# Mutating a nanobody against an archaeal glutaredoxin

The target, an archaeal glutaredoxin: MSRRVNILLQKDKVDFVLFATSTCPFCHKAKNLLSQSKLSWKSHDVRKNQKLQMEVIQMTGQRTVPAVFDTRGETPQFIGGFDDLHEFLRIEFGGEKKRGFLARFFGF

The starting binder, a nanobody: EVQLVESGGGVVQPGGSLRLSCVASRISVSTNTMAWYRQTPGNQRDWLATILKSGNRVYADSVKGRFTVSRDNAKNTVYLQMNSLRPEDTALYYCRDEKDGYWGQGTLVTVSS

The two are predicted to dock like this:
């Protein structure tokens, strides 16, 4: 059932894979956050691909875009939407040196 | 003010299972990102698993497929279910409130034949 999603999650050697649409403001925010964090990413548009969109929803339980996966490890894992990605990266880059950088980057 | 109390550690044989508990006070586990870490002597604490505010769960590669983080909002408790335990899982296990960085005291897990 998740065959399309799994192929796309493994297709490119990037840090993160997003399922998104071109007109989605939070999708743009997620891409900008990843780029500014120096993390590579690939985005797949679900607007005109109902089967892909349904697979993403069935796999993750999330009906909204962006749907963001961490693909850095041996198996991909679902992070969530923009708010989840923002929280996850804040924690990952936590620490006194990196806290100052992340605060400026995220508008703190 | 925040207190996190871990329990459920003990001695277990390889291949065994344990469920760790982290009871929180003065925060709600349902609205805070909570995480599990472990530490061996002379080393920094290693991140293991996080349950995000959304309920989404993320794992370190070393424990993915063997450990499961969850929470019970009624008991204000976070759990770490640890299956297929290995000798290298022997460590002091901590939960952490990732919002404000509070740590529990730890609970010892020993995996030994």
């Amino acid at each position: 059932m998740s065959r399309r999603v799994n192929i796309l999650l493994q297709k490119d050697k990037v840090d993160f894979v997003l399922f998104a649409t071109s007109t989605c403001p939070f999708c743009h925010k997620a891409k900008n956050l990843l780029s500014q964090s120096k993390l590579s990413w690939k985005s797949h548009d679900v607007r005109k691909n109902q089967k892909l969109q349904m697979e993403v929803i069935q796999m993750t339980g999330q009906r909204t875009v962006p749907a963001v996966f961490d693909t850095r490890g041996e198996t991909p894992q679902f992070i969530g939407g923009f708010d989840d990605l923002h929280e996850f990266l804040r924690i990952e880059f936590g620490g006194e040196k990196k806290r100052g950088f992340l605060a400026r980057f995220f508008g703190f | 003010e925040v207190q996190l109390v871990e329990s459920g550690g003990g001695v277990v044989q390889p291949g065994g299972s344990l469920r760790l508990s982290c009871v929180a006070s003065r925060i709600s586990v349902s609205t805070n990102t909570m995480a599990w870490y472990r530490q061996t002597p002379g080393n920094q604490r290693d991140w293991l698993a996080t349950i995000l505010k959304s309920g989404n769960r993320v794992y370190a590669d070393s424990v993915k497929g063997r450990f499961t983080v969850s929470r019970d909002n009624a008991k204000n408790t976070v759990y770490l279910q640890m299956n297929s335990l290995r000798p290298e899982d022997t460590a002091l296990y901590y939960c952490r409130d990732e919002k404000d960085g509070y740590w529990g005291q730890g609970t010892l897990v020993t995996v030994s034949s």

The target's site spans a loop (G73–T75), a strand (Q77–G80) and helical residues D84, E87, F88, R90 and I91. The binder meets the strand with CDR2, the helix with all three CDRs, and the loop with framework residues D61 and K64. Numbering is sequential, not an antibody scheme.

All structures and outcomes come from computation, not experiment. Each mutant is compared with the parent, the best design so far.

## 1. Y59L and K99I

After Y59L and K99I, does the binder bind more or less avidly?

Prediction: Apparently neither, so the parent stays. In CDR2, L59 keeps the hydrogen bond to target Q77, which uses the binder's backbone. In CDR3, I99 gives up lysine's faint contact with target R90. Contacts gained elsewhere bring no clear benefit.

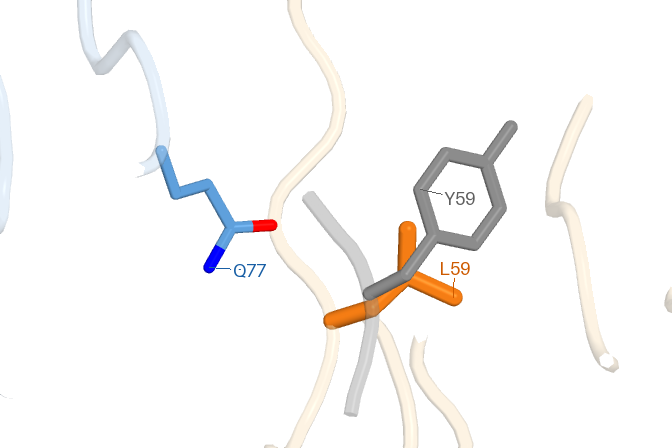
Y59L beside target Q77, with old side chains gray, new ones orange and target residues blue. Dashes in these pictures mark polar contacts in a single prediction; a bond that most other predictions lack is treated as absent in the text.

## 2. S30G

Is S30G an improvement on the parent?

Prediction: Yes, and this mutant becomes the parent. Neither serine nor glycine at this CDR1 position steadily touches the target, so contacts do not explain the gain. Glycine's backbone freedom may help the loop settle.

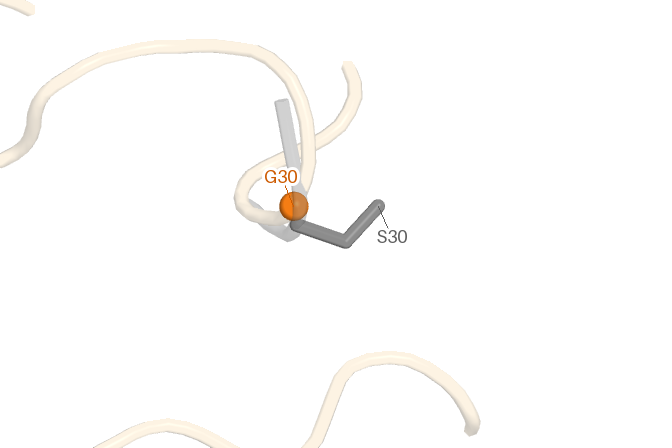
S30G, with no target residue near enough to draw.

## 3. T33S

Suppose T33S is introduced. What happens to binding?

Prediction: It probably weakens. In CDR1, T33 hydrogen-bonds to target E87 and rests against I91, whereas S33 only grazes E87. The binder shifts, gaining a salt bridge from K53 to target D83 but losing contact between L52 and target D84. Threonine's methyl may steady this parent's pose.

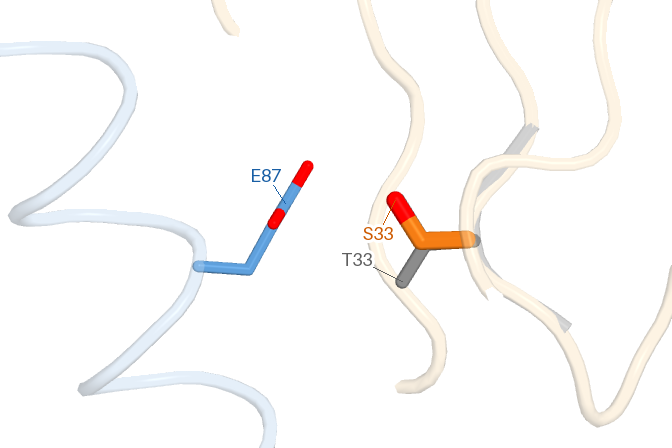
T33S near target E87, with the parent overlaid on the mutant's pose.

## 4. L52Y and E98Y

Would you expect L52Y with E98Y to loosen the binder's hold?

Prediction: Yes, severely, leaving no reliable pose. In the parent, CDR2's L52 nestles against target D84, E87 and F88, while CDR3's E98 touches I91 and bonds through its backbone to R90. Either tyrosine could crowd the helix.

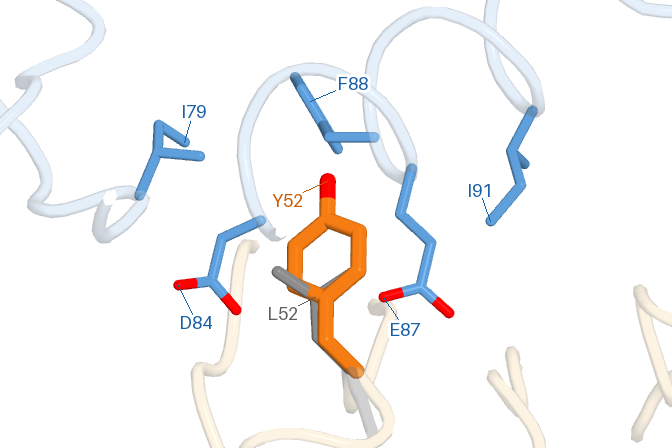
L52Y overlaid on the parent's pose, near target D84, E87 and F88.

## 5. L52A, V58Y and Y59M

After L52A, V58Y and Y59M, is binding more or less avid?

Prediction: Far less avid, it seems, with no convincing complex. Alanine removes most of L52's packing surface, and tyrosine may not fit where CDR2's V58 meets target Q77, I79 and F88. Their effects cannot be separated from that of Y59M.

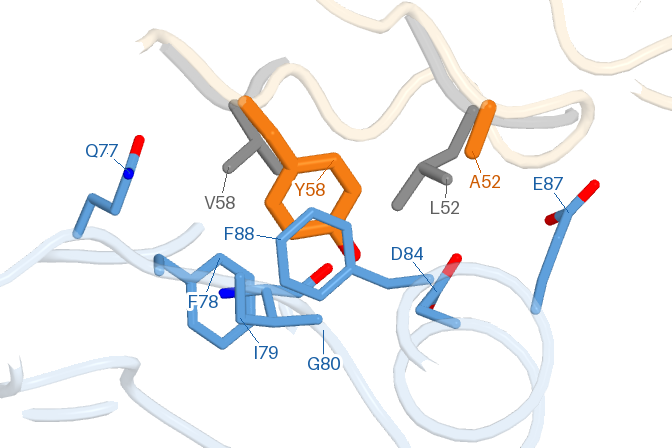
V58Y and L52A overlaid on the parent's pose, near target Q77, I79, D84 and F88.

## 6. T33Q, L52F and K53R

Do T33Q, L52F and K53R improve on the parent?

Prediction: No, they are a large step backward, and the binder's placement becomes uncertain. All three original residues touch target E87, and every replacement is larger, so crowding is plausible.

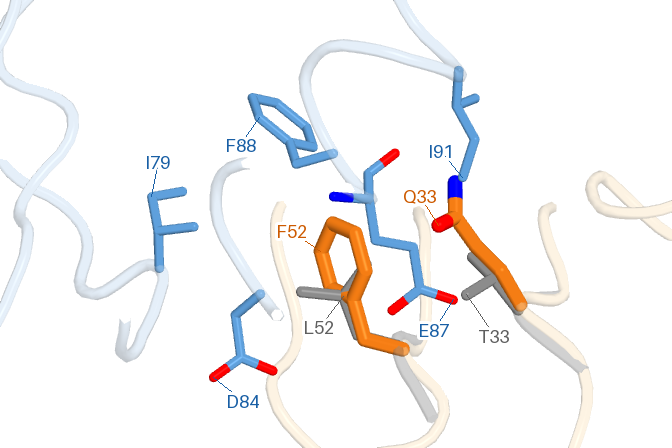
L52F and T33Q overlaid on the parent's pose, near target E87, F88 and I91.

## 7. T33K and Y59W

What would T33K and Y59W do to binding?

Prediction: It would probably weaken sharply, as no dependable pose emerges. Lysine complements target E87 in charge but may be too long for T33's place beside I91. Tryptophan also adds bulk where the binder's backbone bonds to target Q77.

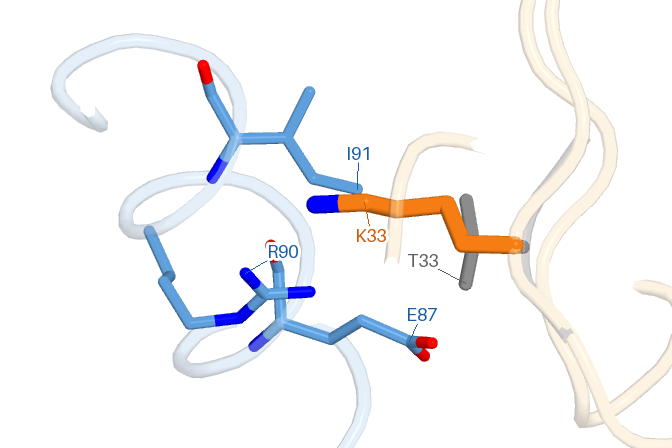
T33K overlaid on the parent's pose, near target E87, R90 and I91.

## 8. R57Q

Would you expect R57Q to loosen the hold?

Prediction: Yes, greatly, with no trustworthy pose. The mutation removes a positive charge from CDR2, but R57 only brushes target Q77 and F78, so its contacts do not explain the loss.

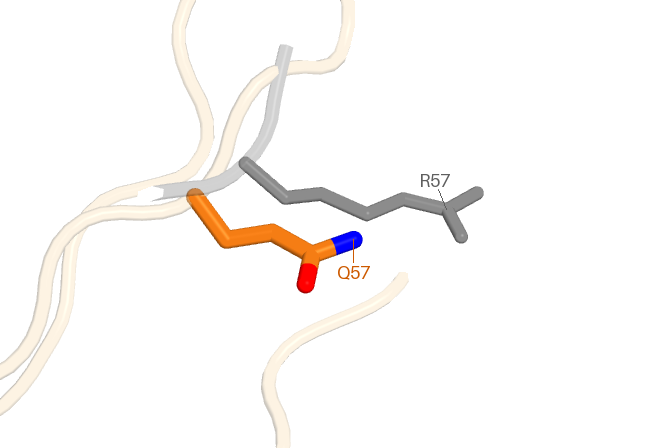
R57Q, with no target residue near enough to draw.

## 9. L52S and Y59K

After L52S and Y59K, does the binder bind more or less avidly?

Prediction: Much less avidly, it seems, and it finds no clear position. Small, polar serine probably cannot replace leucine against target F88, though the new charge at binder position 59 may also contribute.

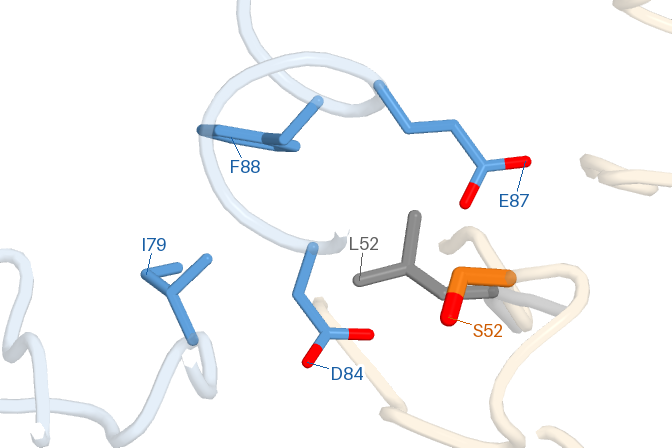
L52S overlaid on the parent's pose, near target D84, E87 and F88.

## 10. K53N, N56D and V58Y

Are K53N, N56D and V58Y an improvement?

Prediction: No, a major setback, without a credible pose. In the parent's CDR2, K53 lies against target E87 and N56 hydrogen-bonds to the backbone of target I79. The mutant is more negative beside an acidic helix, and tyrosine may crowd V58's spot.

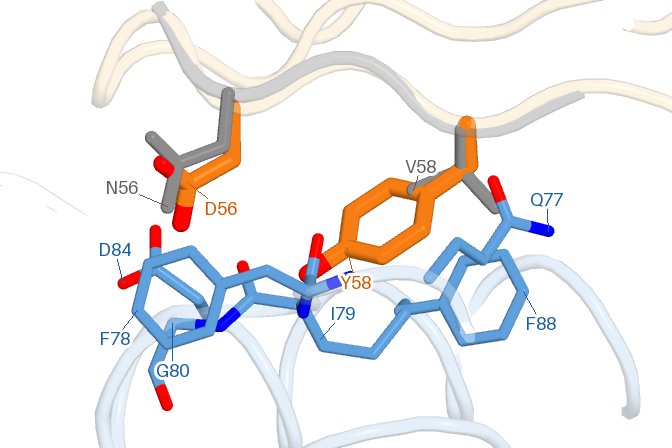
V58Y and N56D overlaid on the parent's pose, near target Q77, I79 and D84.

## 11. L52H, N56L and V58N

Suppose L52H, N56L and V58N come together. What happens to binding?

Prediction: It probably falls steeply, and docking is unresolved. Both nonpolar residues facing target F88 turn polar, while L56's side chain cannot hydrogen-bond to target I79. Any of these mismatches could be responsible.

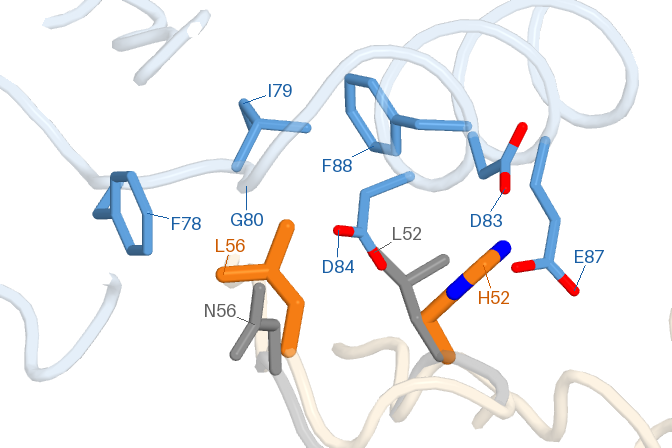
L52H and N56L overlaid on the parent's pose, near target I79, D84 and F88.

## 12. R57Q, V58I and K99R

Would R57Q, V58I and K99R loosen the hold?

Prediction: No, it is about unchanged, and the parent stays. I58, branched and nonpolar like valine, still meets target Q77, I79 and F88. Q57 still skims the strand, and R99 makes no lasting contact. Why R57Q is tolerated here but not alone is unclear.

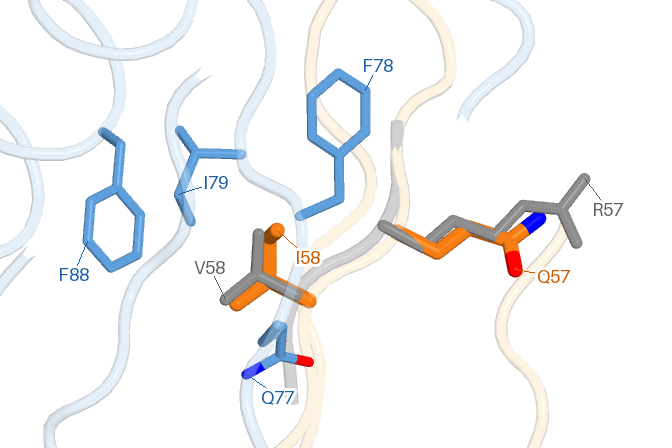
V58I and R57Q near target Q77, F78, I79 and F88.

## 13. Y59F

After Y59F, is binding more or less avid?

Prediction: Far less avid, it seems, with no reliable placement. Only a hydroxyl is removed, and Y59 bonds to target Q77 through its backbone. Since leucine is tolerated in mutant 1, the contacts offer no explanation.

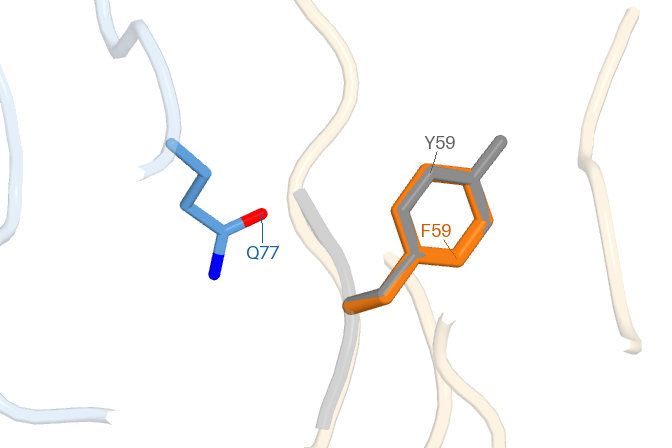
Y59F overlaid on the parent's pose, near target Q77.

## 14. S54H and K99W

Do S54H and K99W improve on the parent?

Prediction: No, they fare far worse, yielding no convincing pose. CDR2's S54 hydrogen-bonds to target D84, a geometry that bulkier histidine may not reproduce. Tryptophan near target R90 could also be responsible.

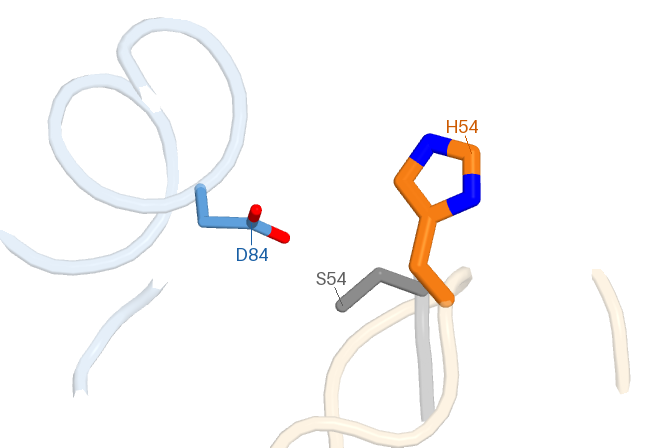
S54H overlaid on the parent's pose, near target D84.

## 15. T33V, R57Q and K99D

What would T33V, R57Q and K99D do to binding?

Prediction: It would likely improve, making this the new parent. D99 forms a salt bridge with target R90, which the like-charged lysine hardly touched. V33 loses the hydrogen bond to target E87 but still rests against E87 and I91, while Q57 remains peripheral. The bridge is a plausible cause, though not isolated.

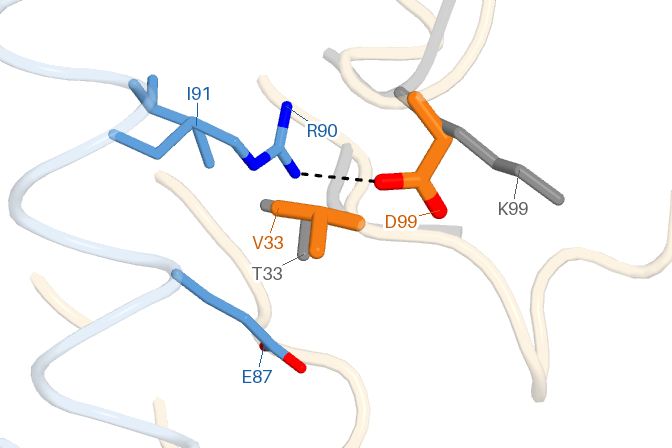
T33V and K99D near target E87, R90 and I91.

## 16. V33S and R96K

Would you expect V33S with R96K to loosen the hold?

Prediction: No, it tightens, and both mutations carry forward. S33 trades valine's packing for a hydrogen bond to target E87. In CDR3, K96 drops arginine's contact with target E96. Binder L52 gains contact with target E87, while D99 comes close to that like charge. Serine's different showing in mutant 3 suggests that its surroundings matter.

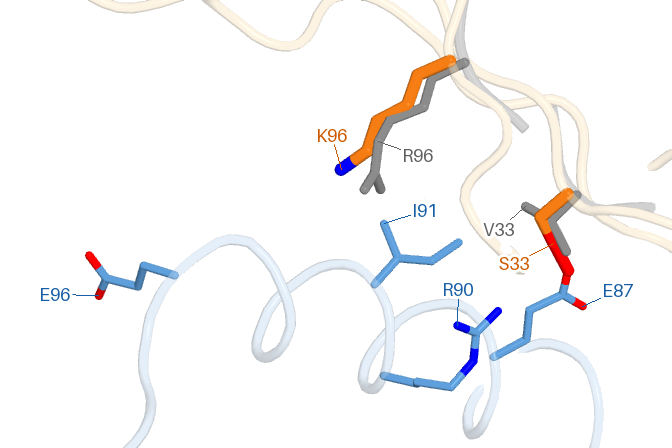
V33S and R96K near target E87, R90, I91 and E96.

## 17. K53G

After K53G, does the binder bind more or less avidly?

Prediction: Much less avidly, it seems, with no dependable pose. K53 lies against target E87 and hydrogen-bonds to it through the backbone. Glycine removes the packing and positive charge, and may make CDR2 too flexible.

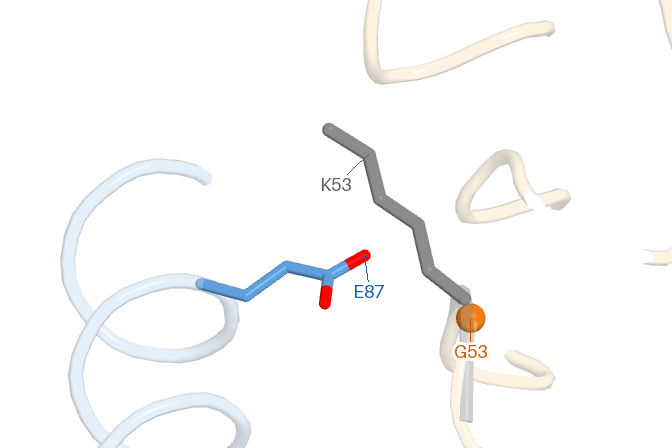
K53G overlaid on the parent's pose, near target E87.

## 18. T50S

Is T50S an improvement on the parent?

Prediction: No, it is roughly equal, so the parent stays. Either residue at this CDR2 position only grazes target I91. Binder W47 gains contact with I91 while D99 loses its bridge to R90, changes that may offset each other.

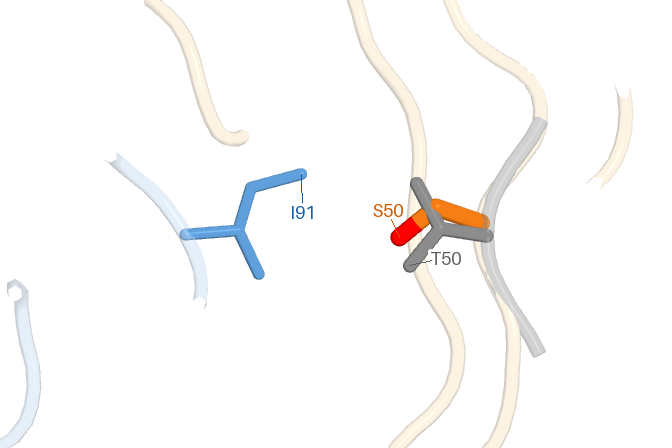
T50S near target I91.

## What this target wants

The best design is mutant 16, carrying S30G, T33S, R57Q, R96K and K99D. It has a confidently modelled interface and is predicted to bind far better than the start.

Its sequence: EVQLVESGGGVVQPGGSLRLSCVASRISVGTNSMAWYRQTPGNQRDWLATILKSGNQVYADSVKGRFTVSRDNAKNTVYLQMNSLRPEDTALYYCKDEDDGYWGQGTLVTVSS

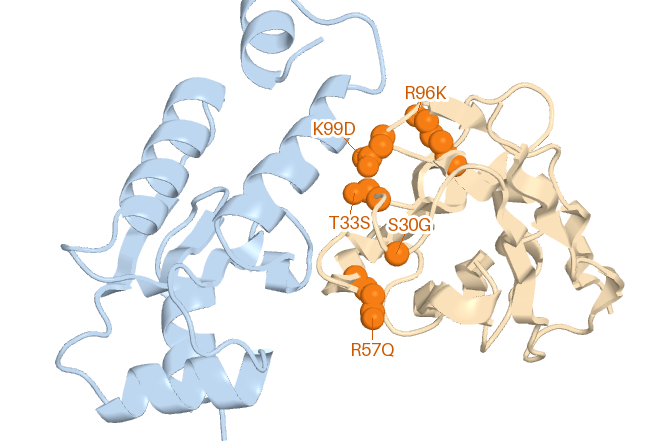
The final complex, with the target pale blue, the binder pale orange and changed side chains as orange spheres.

The predictions favor a largely conserved CDR2. That means leucine at 52 against the target's helix, lysine at 53 beside E87, serine at 54 bonding to D84, asparagine at 56 bonding to I79's backbone, and valine or isoleucine at 58 against I79 and F88. Binder Y59 holds the strand through its backbone, while D61 and K64 hold the loop.

Around this core, they favor glycine at 30, a small residue at 33 facing target E87, E98 against I91, and aspartate at 99 near R90, with K96 and Q57 helpful or tolerated only as tested in combination.

They disfavor K53G, Y59F and mutants with bulky residues at 33, 54 or 58. Every mutant replacing L52 also fares badly, although each carries other mutations that may share the blame.